Scientist: The target is a lipoprotein from Labedella: MTSATTRTARTVAGLFAVTALLLTGCSGGQSTAEACAQLNSELEDASTELTSSISNMASDPEGAIAALETFQASFSETVDGITNEEIKDLGENTEDALADYIEATSDAVDDPENADSEALTDAIENFQTQTSAFNEACGS

The starting minibinder is: SHHNNFMGKINIRLKIIPVFVLIRILRALVKKNGEEEKLPEVDKLEEELKKLFEEFKENAEKEKEEGLKETKEKLYKLMMKVKKLIEEERAKQ

A model of the two together, with the target as the first chain:
């Protein structure tokens, strides 16, 4: 009687512990809100430095491209540090769009007379699409 | 709140550079077509972009969300205007 009651009580307590672990285990990763805040905080300085490089765009377009590439490296490093799967996937899609946009911009700086302006505007629009998906996920 | 606007600010910054580049494309095509009398008009488009960039910096610094929305809309309109002018110049070739 005492042994059966003790085993029954231990079994019930074990089930509650397993249930509690399952609930906490589901939240073991980085939350959407945490991932979005990390991106904001880690990219704020890089985006501000990009602003000062843009000021010289008319006289130094190659310097502006170099600044874009520096921003791209910071963006890639920040996305690498994200562990929330949804936000990381959106970050990687945005990173791919950023790479295409920088390439199209660089090609047009190198040879403006023969530049594919439609490819450039398409790359800008795709970047807008990817950042909008990102912004929606971080806004919910 | 502020992180909802985060990618919007990045998007505006990243559009400034390629709109400058679109204006450089337009300038090159105007020259190629022998239309040097249009170069002051192209210069005015570049001046408009510089004004939008200053407007962006002020609105971003002061966290003025409605001002950033207006800057984004003006920037898009400028980009589409320049794109149309590029298409017109290419149609002459």
């Amino acid at each position: 009687m005492t042994s059966a009651t003790t085993r029954t009580a231990r079994t019930v307590a074990g089930l509650f512990a397993v249930t509690a672990l399952l609930l906490t285990g589901c939240s073991g990763g980085q939350s959407t809100a945490e991932a979005c805040a990390q991106l904001n905080s880690e990219l704020e300085d890089a985006s501000t430095e990009l602003t000062s490089s843009i000021s010289n765009m008319a006289s130094d377009p190659e310097g502006a491209i170099a600044a874009l590439e520096t921003f791209q490296a910071s963006f890639s490093e920040t996305v690498d540090g994200i562990t929330n799967e949804e936000i990381k996937d959106l970050g990687e899609n945005t990173e791919d769009a950023l790479a295409d946009y920088i390439e199209a911009t660089s090609d047009a700086v190198d040879d403006p007379e023969n530049a594919d302006s439609e490819a450039l505007t398409d790359a800008i629009e795709n970047f807008q699409t990817q950042t909008s998906a990102f912004n929606e996920a971080c806004g919910s | 709140s502020h992180h909802n606007n985060f990618m919007g600010k990045i998007n505006i910054r990243l559009k400034i550079i390629p709109v400058f580049v679109l204006i450089r494309i337009l300038r090159a095509l105007v020259k190629k077509n022998g239309e040097e009398e249009k170069l002051p008009e192209v210069d005015k488009l570049e001046e408009e972009l510089k004004k939008l960039f200053e407007e962006f910096k002020e609105n971003a610094e002061k966290e003025k969300e409605e001002g950033l929305k207006e800057t984004k809309e003006k920037l898009y309109k400028l980009m589409m205007k320049v794109k149309k002018l590029i298409e017109e110049e290419r149609a002459k070739q």

The structures and binding effects here, however plausible, are computed predictions, not measurements.

The first trial is F20P, in the binder's first helix, where Phe20 rests against target Met57 and Ala58. Does it compromise binding?

Colleague: Yes, predicted binding falls sharply, so the starting sequence remains the working design. Pro20 keeps only Met57, and binder Lys15 loses target Ile124 and Gln128. Proline probably distorts the helix as well as removing a broad nonpolar surface.

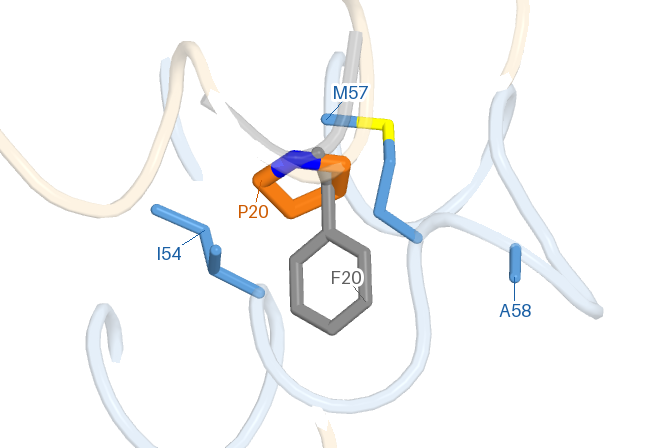
F20P beside target Ile54, Met57 and Ala58, with the old side chain gray, the new one orange and target residues blue. Dashes in these pictures mark polar contacts in a single prediction; only those that persist from model to model count as bonds in the text.

Scientist: Binder Arg13 hydrogen-bonds to target Ser47 and Thr51. How would R13A change engagement?

Colleague: Modelled engagement is about the same, so Arg13 stays. Alanine only grazes target Thr51 and Ile54. The lost hydrogen bonds may be worth little because water can replace them.

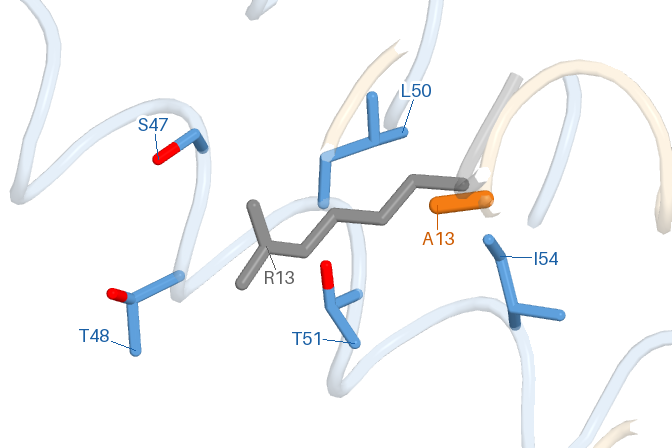
R13A near target Ser47, Thr51 and Ile54.

Scientist: Binder Leu22 lies against target Leu120 and Thr121. What would you expect L22I to do to binding strength?

Colleague: Probably nothing, and it isn't kept. Isoleucine meets the same pair, suggesting that either branching pattern fits.

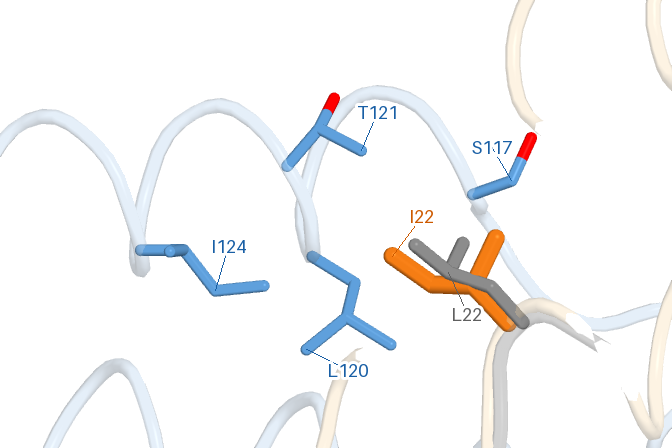
L22I beside target Leu120 and Thr121.

Scientist: Binder Phe6 touches target Leu39, Asn40 and Leu43, while binder Ile17 meets Ile54, Met57 and Leu68. What's your verdict on F6T with I17M?

Colleague: Neutral; predicted binding is flat, and neither is adopted. Thr6 gives up Leu39 but hydrogen-bonds to target Glu44, possibly an even trade. Met17 covers the same nonpolar patch as isoleucine.

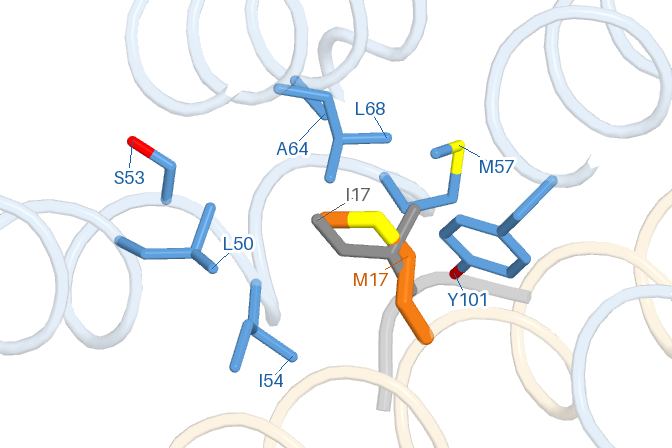
I17M among target Ile54, Met57 and Leu68.

Scientist: Binder Leu14 nestles among target Leu50, Phe71, Tyr101 and Phe127, and binder Ile25 touches Pro112 and Ala115 in a target loop. Does L14I with I25V compromise binding?

Colleague: No, the pair is predicted to match the working design, which stands. Both keep those partners, and Ile14 adds target Leu68. These conservative swaps seem to preserve the fit.

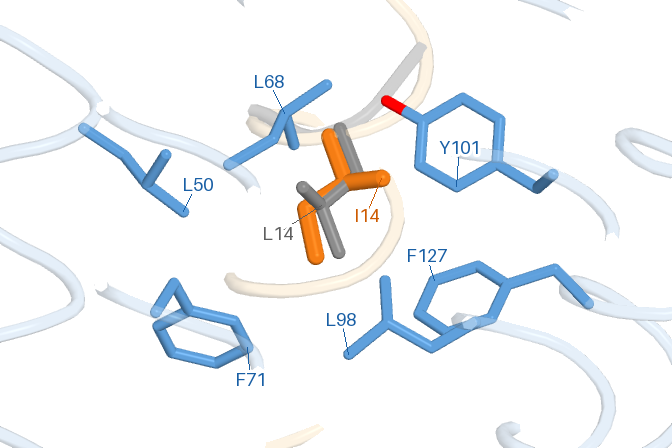
L14I among target Leu50, Leu68, Phe71, Tyr101 and Phe127.

Scientist: Binder Asn11 hydrogen-bonds to target Gln128 and Thr131. How would N11L change engagement?

Colleague: It leaves computed engagement essentially unchanged and is set aside. Leucine leans on target Phe127 and Gln128, so nonpolar contact may make up for the hydrogen bonds.

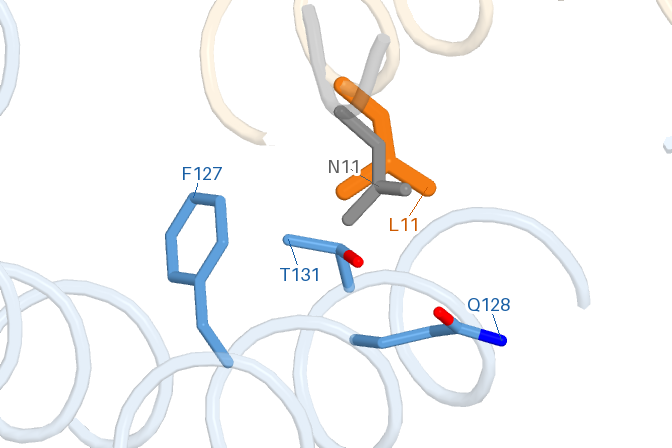
N11L beside target Phe127, Gln128 and Thr131.

Scientist: Binder Phe6 still sits against target Leu39, Asn40 and Leu43, and binder Leu29 just brushes Glu113. What would you expect from F6L with L29V?

Colleague: Probably stronger binding, so both enter the working design. Leu6 contacts target Asn40 and Glu44, Val29 still only skims Glu113, and binder Ile10 gains target Ser47 and Phe127. The helix may settle better, but neither mutation can be credited alone.

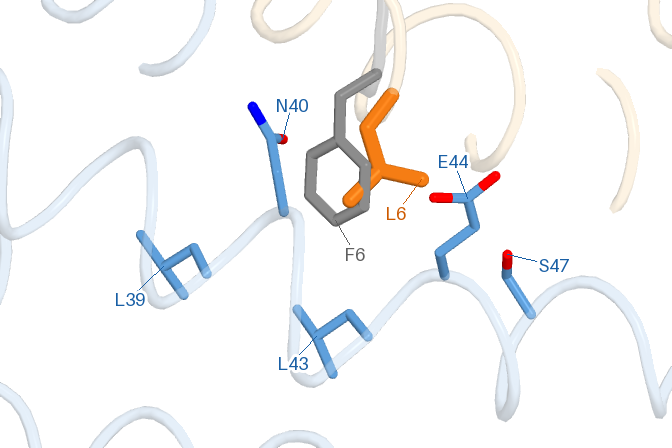
F6L near target Leu39, Asn40, Leu43 and Glu44.

Scientist: Binder Val21 touches target Ala108 and Leu120. What verdict would you give V21T?

Colleague: Neutral; modelled binding holds level, and valine stays. Threonine keeps both contacts, probably because its shape is so like valine's.

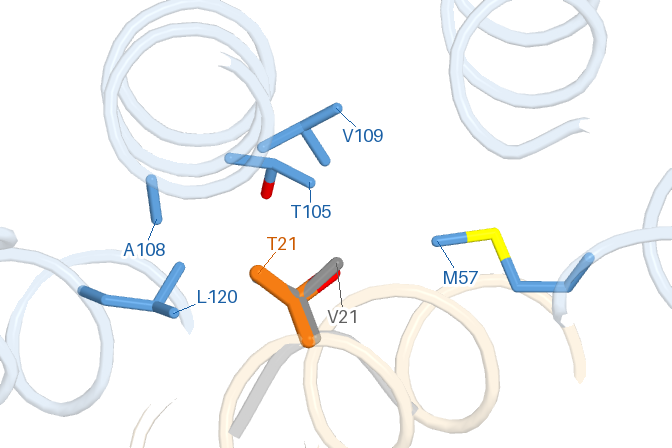
V21T beside target Ala108 and Leu120.

Scientist: Binder Arg13 hydrogen-bonds to target Ser47, while binder Lys15 lies along Ile124 and bonds to Gln128. Does R13Y with K15F compromise binding?

Colleague: No, predicted binding is similar, and the pair is dropped. Tyr13 rests on target Thr51 and Ile54, and Phe15 on Ile124 and Gln128. The rings may simply repay the polar contacts they replace.

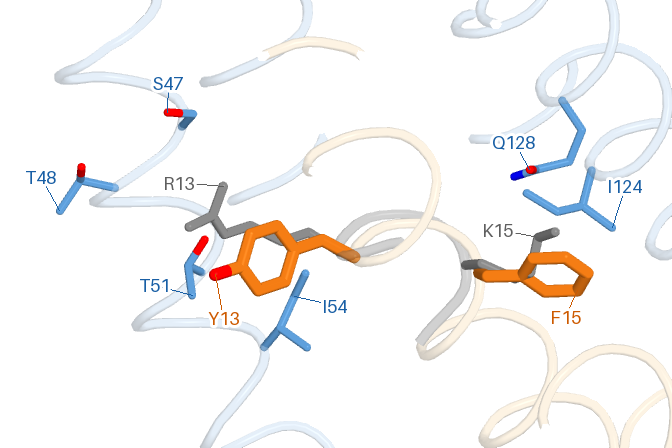
R13Y and K15F with target Ser47, Thr51, Ile54, Ile124 and Gln128.

Scientist: Binder Ile25 now touches target Pro112, Ala115 and Ser117. How would I25N change engagement?

Colleague: It strengthens predicted engagement and is carried forward. Asn25 stays against Pro112 and hydrogen-bonds to the target backbone at Ala108 and Pro112. Where a helix gives way to a loop, backbone carbonyls often lack partners. An amide can satisfy them, which isoleucine and valine cannot, and that plausibly explains the gain.

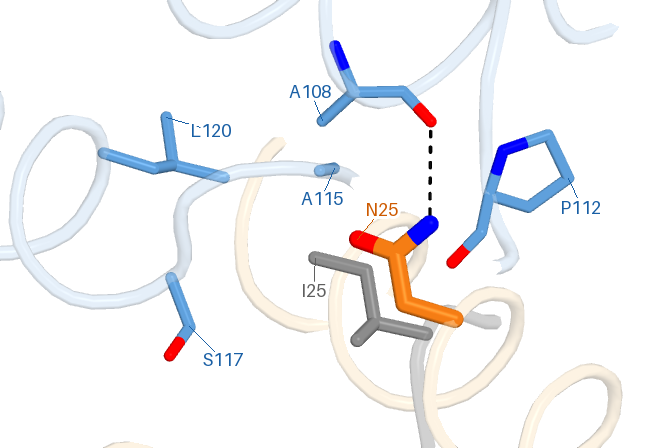
I25N near target Ala108, Pro112 and Ala115.

Scientist: Binder Arg13 currently bonds to target Ser47 and Thr51 and touches Ile54. What would R13K do to binding strength, if anything?

Colleague: Nothing much is expected, so arginine remains. Lysine reaches the same three residues. With alanine and tyrosine also tolerated, this position seems undemanding.

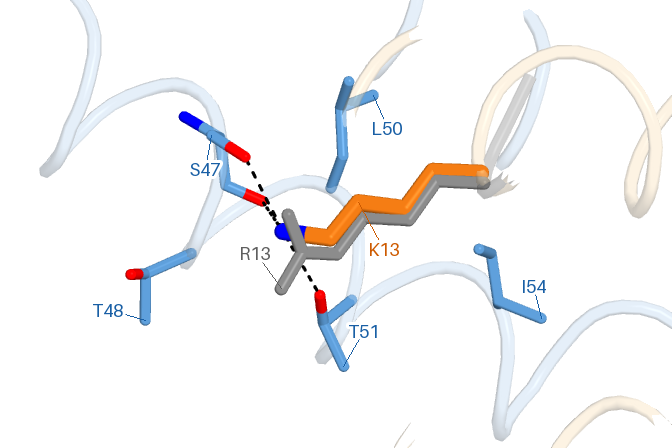
R13K beside target Ser47, Thr51 and Ile54.

Scientist: Binder Leu14 sits against target Tyr101 and Phe127, with its backbone hydrogen-bonded to Tyr101. Your verdict on L14W?

Colleague: Unfavourable; predicted binding goes down, and leucine stays. Tryptophan keeps those contacts and adds target Leu50, Leu68, Phe71, Leu98 and Ile102, while binder Ile10 loses target Ser47. A pocket that accepts leucine or isoleucine may be crowded by the large ring, so more contact needn't mean a better fit.

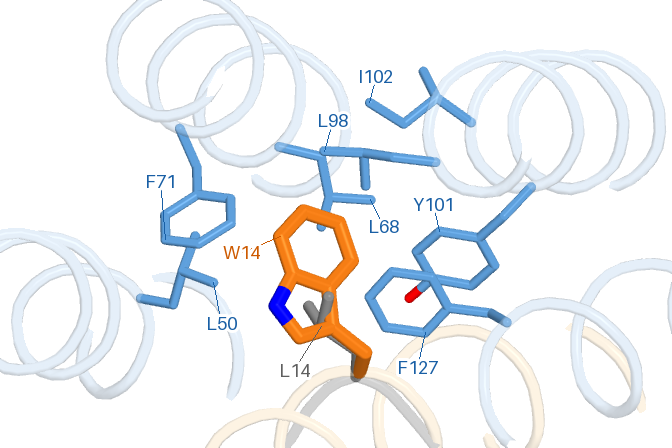
L14W among target Leu50, Leu68, Phe71, Leu98, Tyr101, Ile102 and Phe127.

Scientist: Binder Arg24 hydrogen-bonds to the backbone of target Val109. Does R24W compromise binding relative to the working design?

Colleague: Yes, it compromises modelled binding and is discarded. Tryptophan lies against target Pro61 and Pro112, but the hydrogen bond is gone. This edge of the site may prefer a flexible polar donor to a rigid ring.

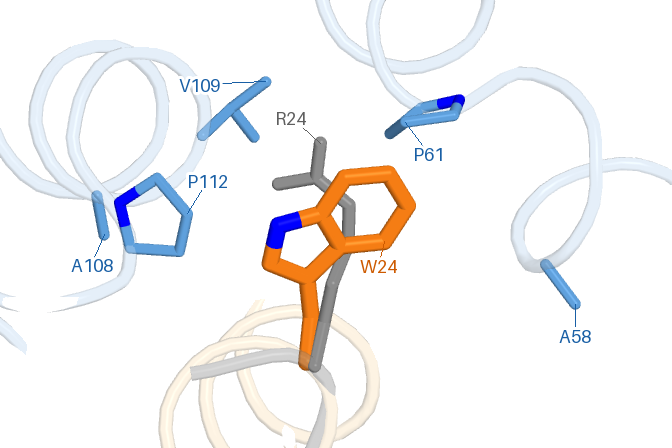
R24W near target Pro61, Val109 and Pro112.

Scientist: Binder Pro18 contacts target Tyr101, Leu120 and Ile124. How would P18T change engagement?

Colleague: Computed engagement strengthens, and Thr18 joins the working design. It keeps Leu120 and hydrogen-bonds to Tyr101, while binder Leu14 and Val21 gain target Ile124 and Leu120, respectively. The benefit could come from the new bond, from relieving the helix of a proline, or both.

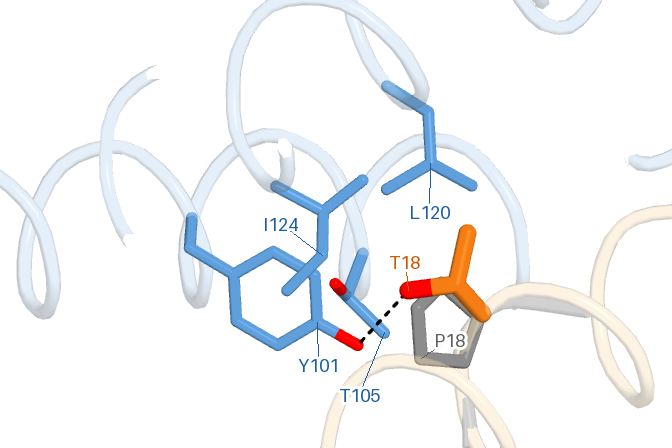
P18T beside target Tyr101, Leu120 and Ile124.

Scientist: Binder Leu6 touches target Asn40 and Leu43, and binder Ala28 meets Pro112 and Glu113. What would you expect of L6I with A28K?

Colleague: Probably no change in binding, so neither is retained. Ile6 adds target Glu44 and a backbone hydrogen bond to Asn40. Lys28 keeps only Pro112, while binder Lys32 forms a salt bridge with target Glu113. The contacts don't explain why these additions bring no gain.

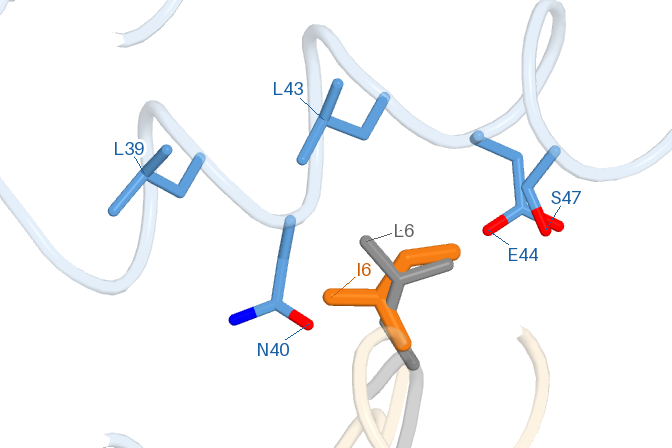
L6I beside target Asn40, Leu43 and Glu44.

Scientist: Binder Ile17 meets target Ile54, Met57 and Leu68. Phe53, on the binder's second helix, covers target Thr51, Ile54 and Ser55. What's the verdict on I17L with F53N?

Colleague: Neutral; predicted binding is flat, and the working design stands. Leu17 keeps the same partners, while Asn53 hydrogen-bonds to Ser55, perhaps offsetting the loss of the ring.

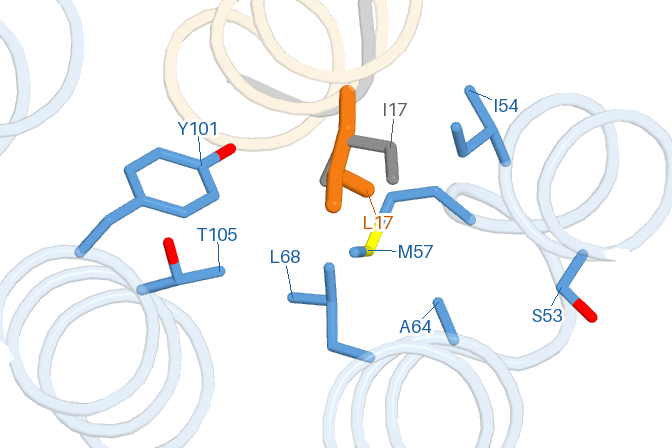
I17L among target Ile54, Met57 and Leu68.

Scientist: Which design is best overall?

Colleague: The one carrying F6L, P18T, I25N and L29V. It is predicted to bind far better than the start, with a confidently modelled interface: SHHNNLMGKINIRLKIITVFVLIRNLRAVVKKNGEEEKLPEVDKLEEELKKLFEEFKENAEKEKEEGLKETKEKLYKLMMKVKKLIEEERAKQ

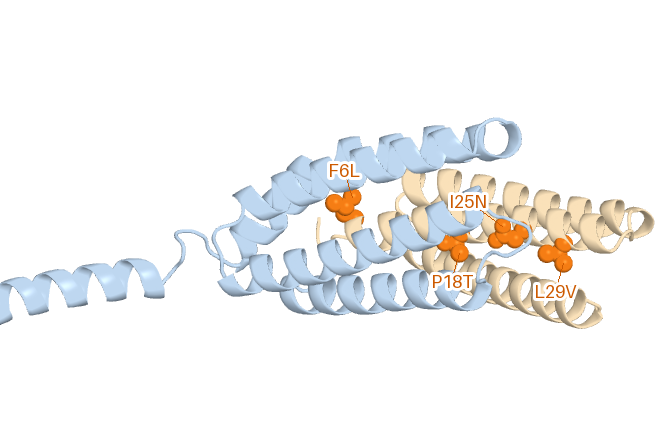
The final complex, with the target pale blue, the binder pale orange and the side chains changed by F6L, P18T, I25N and L29V as orange spheres.

Scientist: So what does this target want from a binder?

Colleague: The predictions favour a helix that lays nonpolar side chains between the target's helices. Binder Met7, Ile10 and Leu14 cover an aromatic patch including target Phe71, Tyr101, Phe127 and Phe134. Binder Ile17 and Phe20 cover target Ile54 and Met57, while binder Val21 and Leu22 meet Leu120. Medium-sized nonpolar residues suit positions 14 and 17, and Leu6 and Val29 are favoured as a pair.

Small polar side chains are favoured where they find specific partners: binder Thr18 with target Tyr101, and binder Asn25 with the target backbone near Pro112. Binder positions 11 and 13 appear more permissive. The predictions argue against proline at 18 or 20 and against tryptophan at 14 or 24, even where it touches more of the target.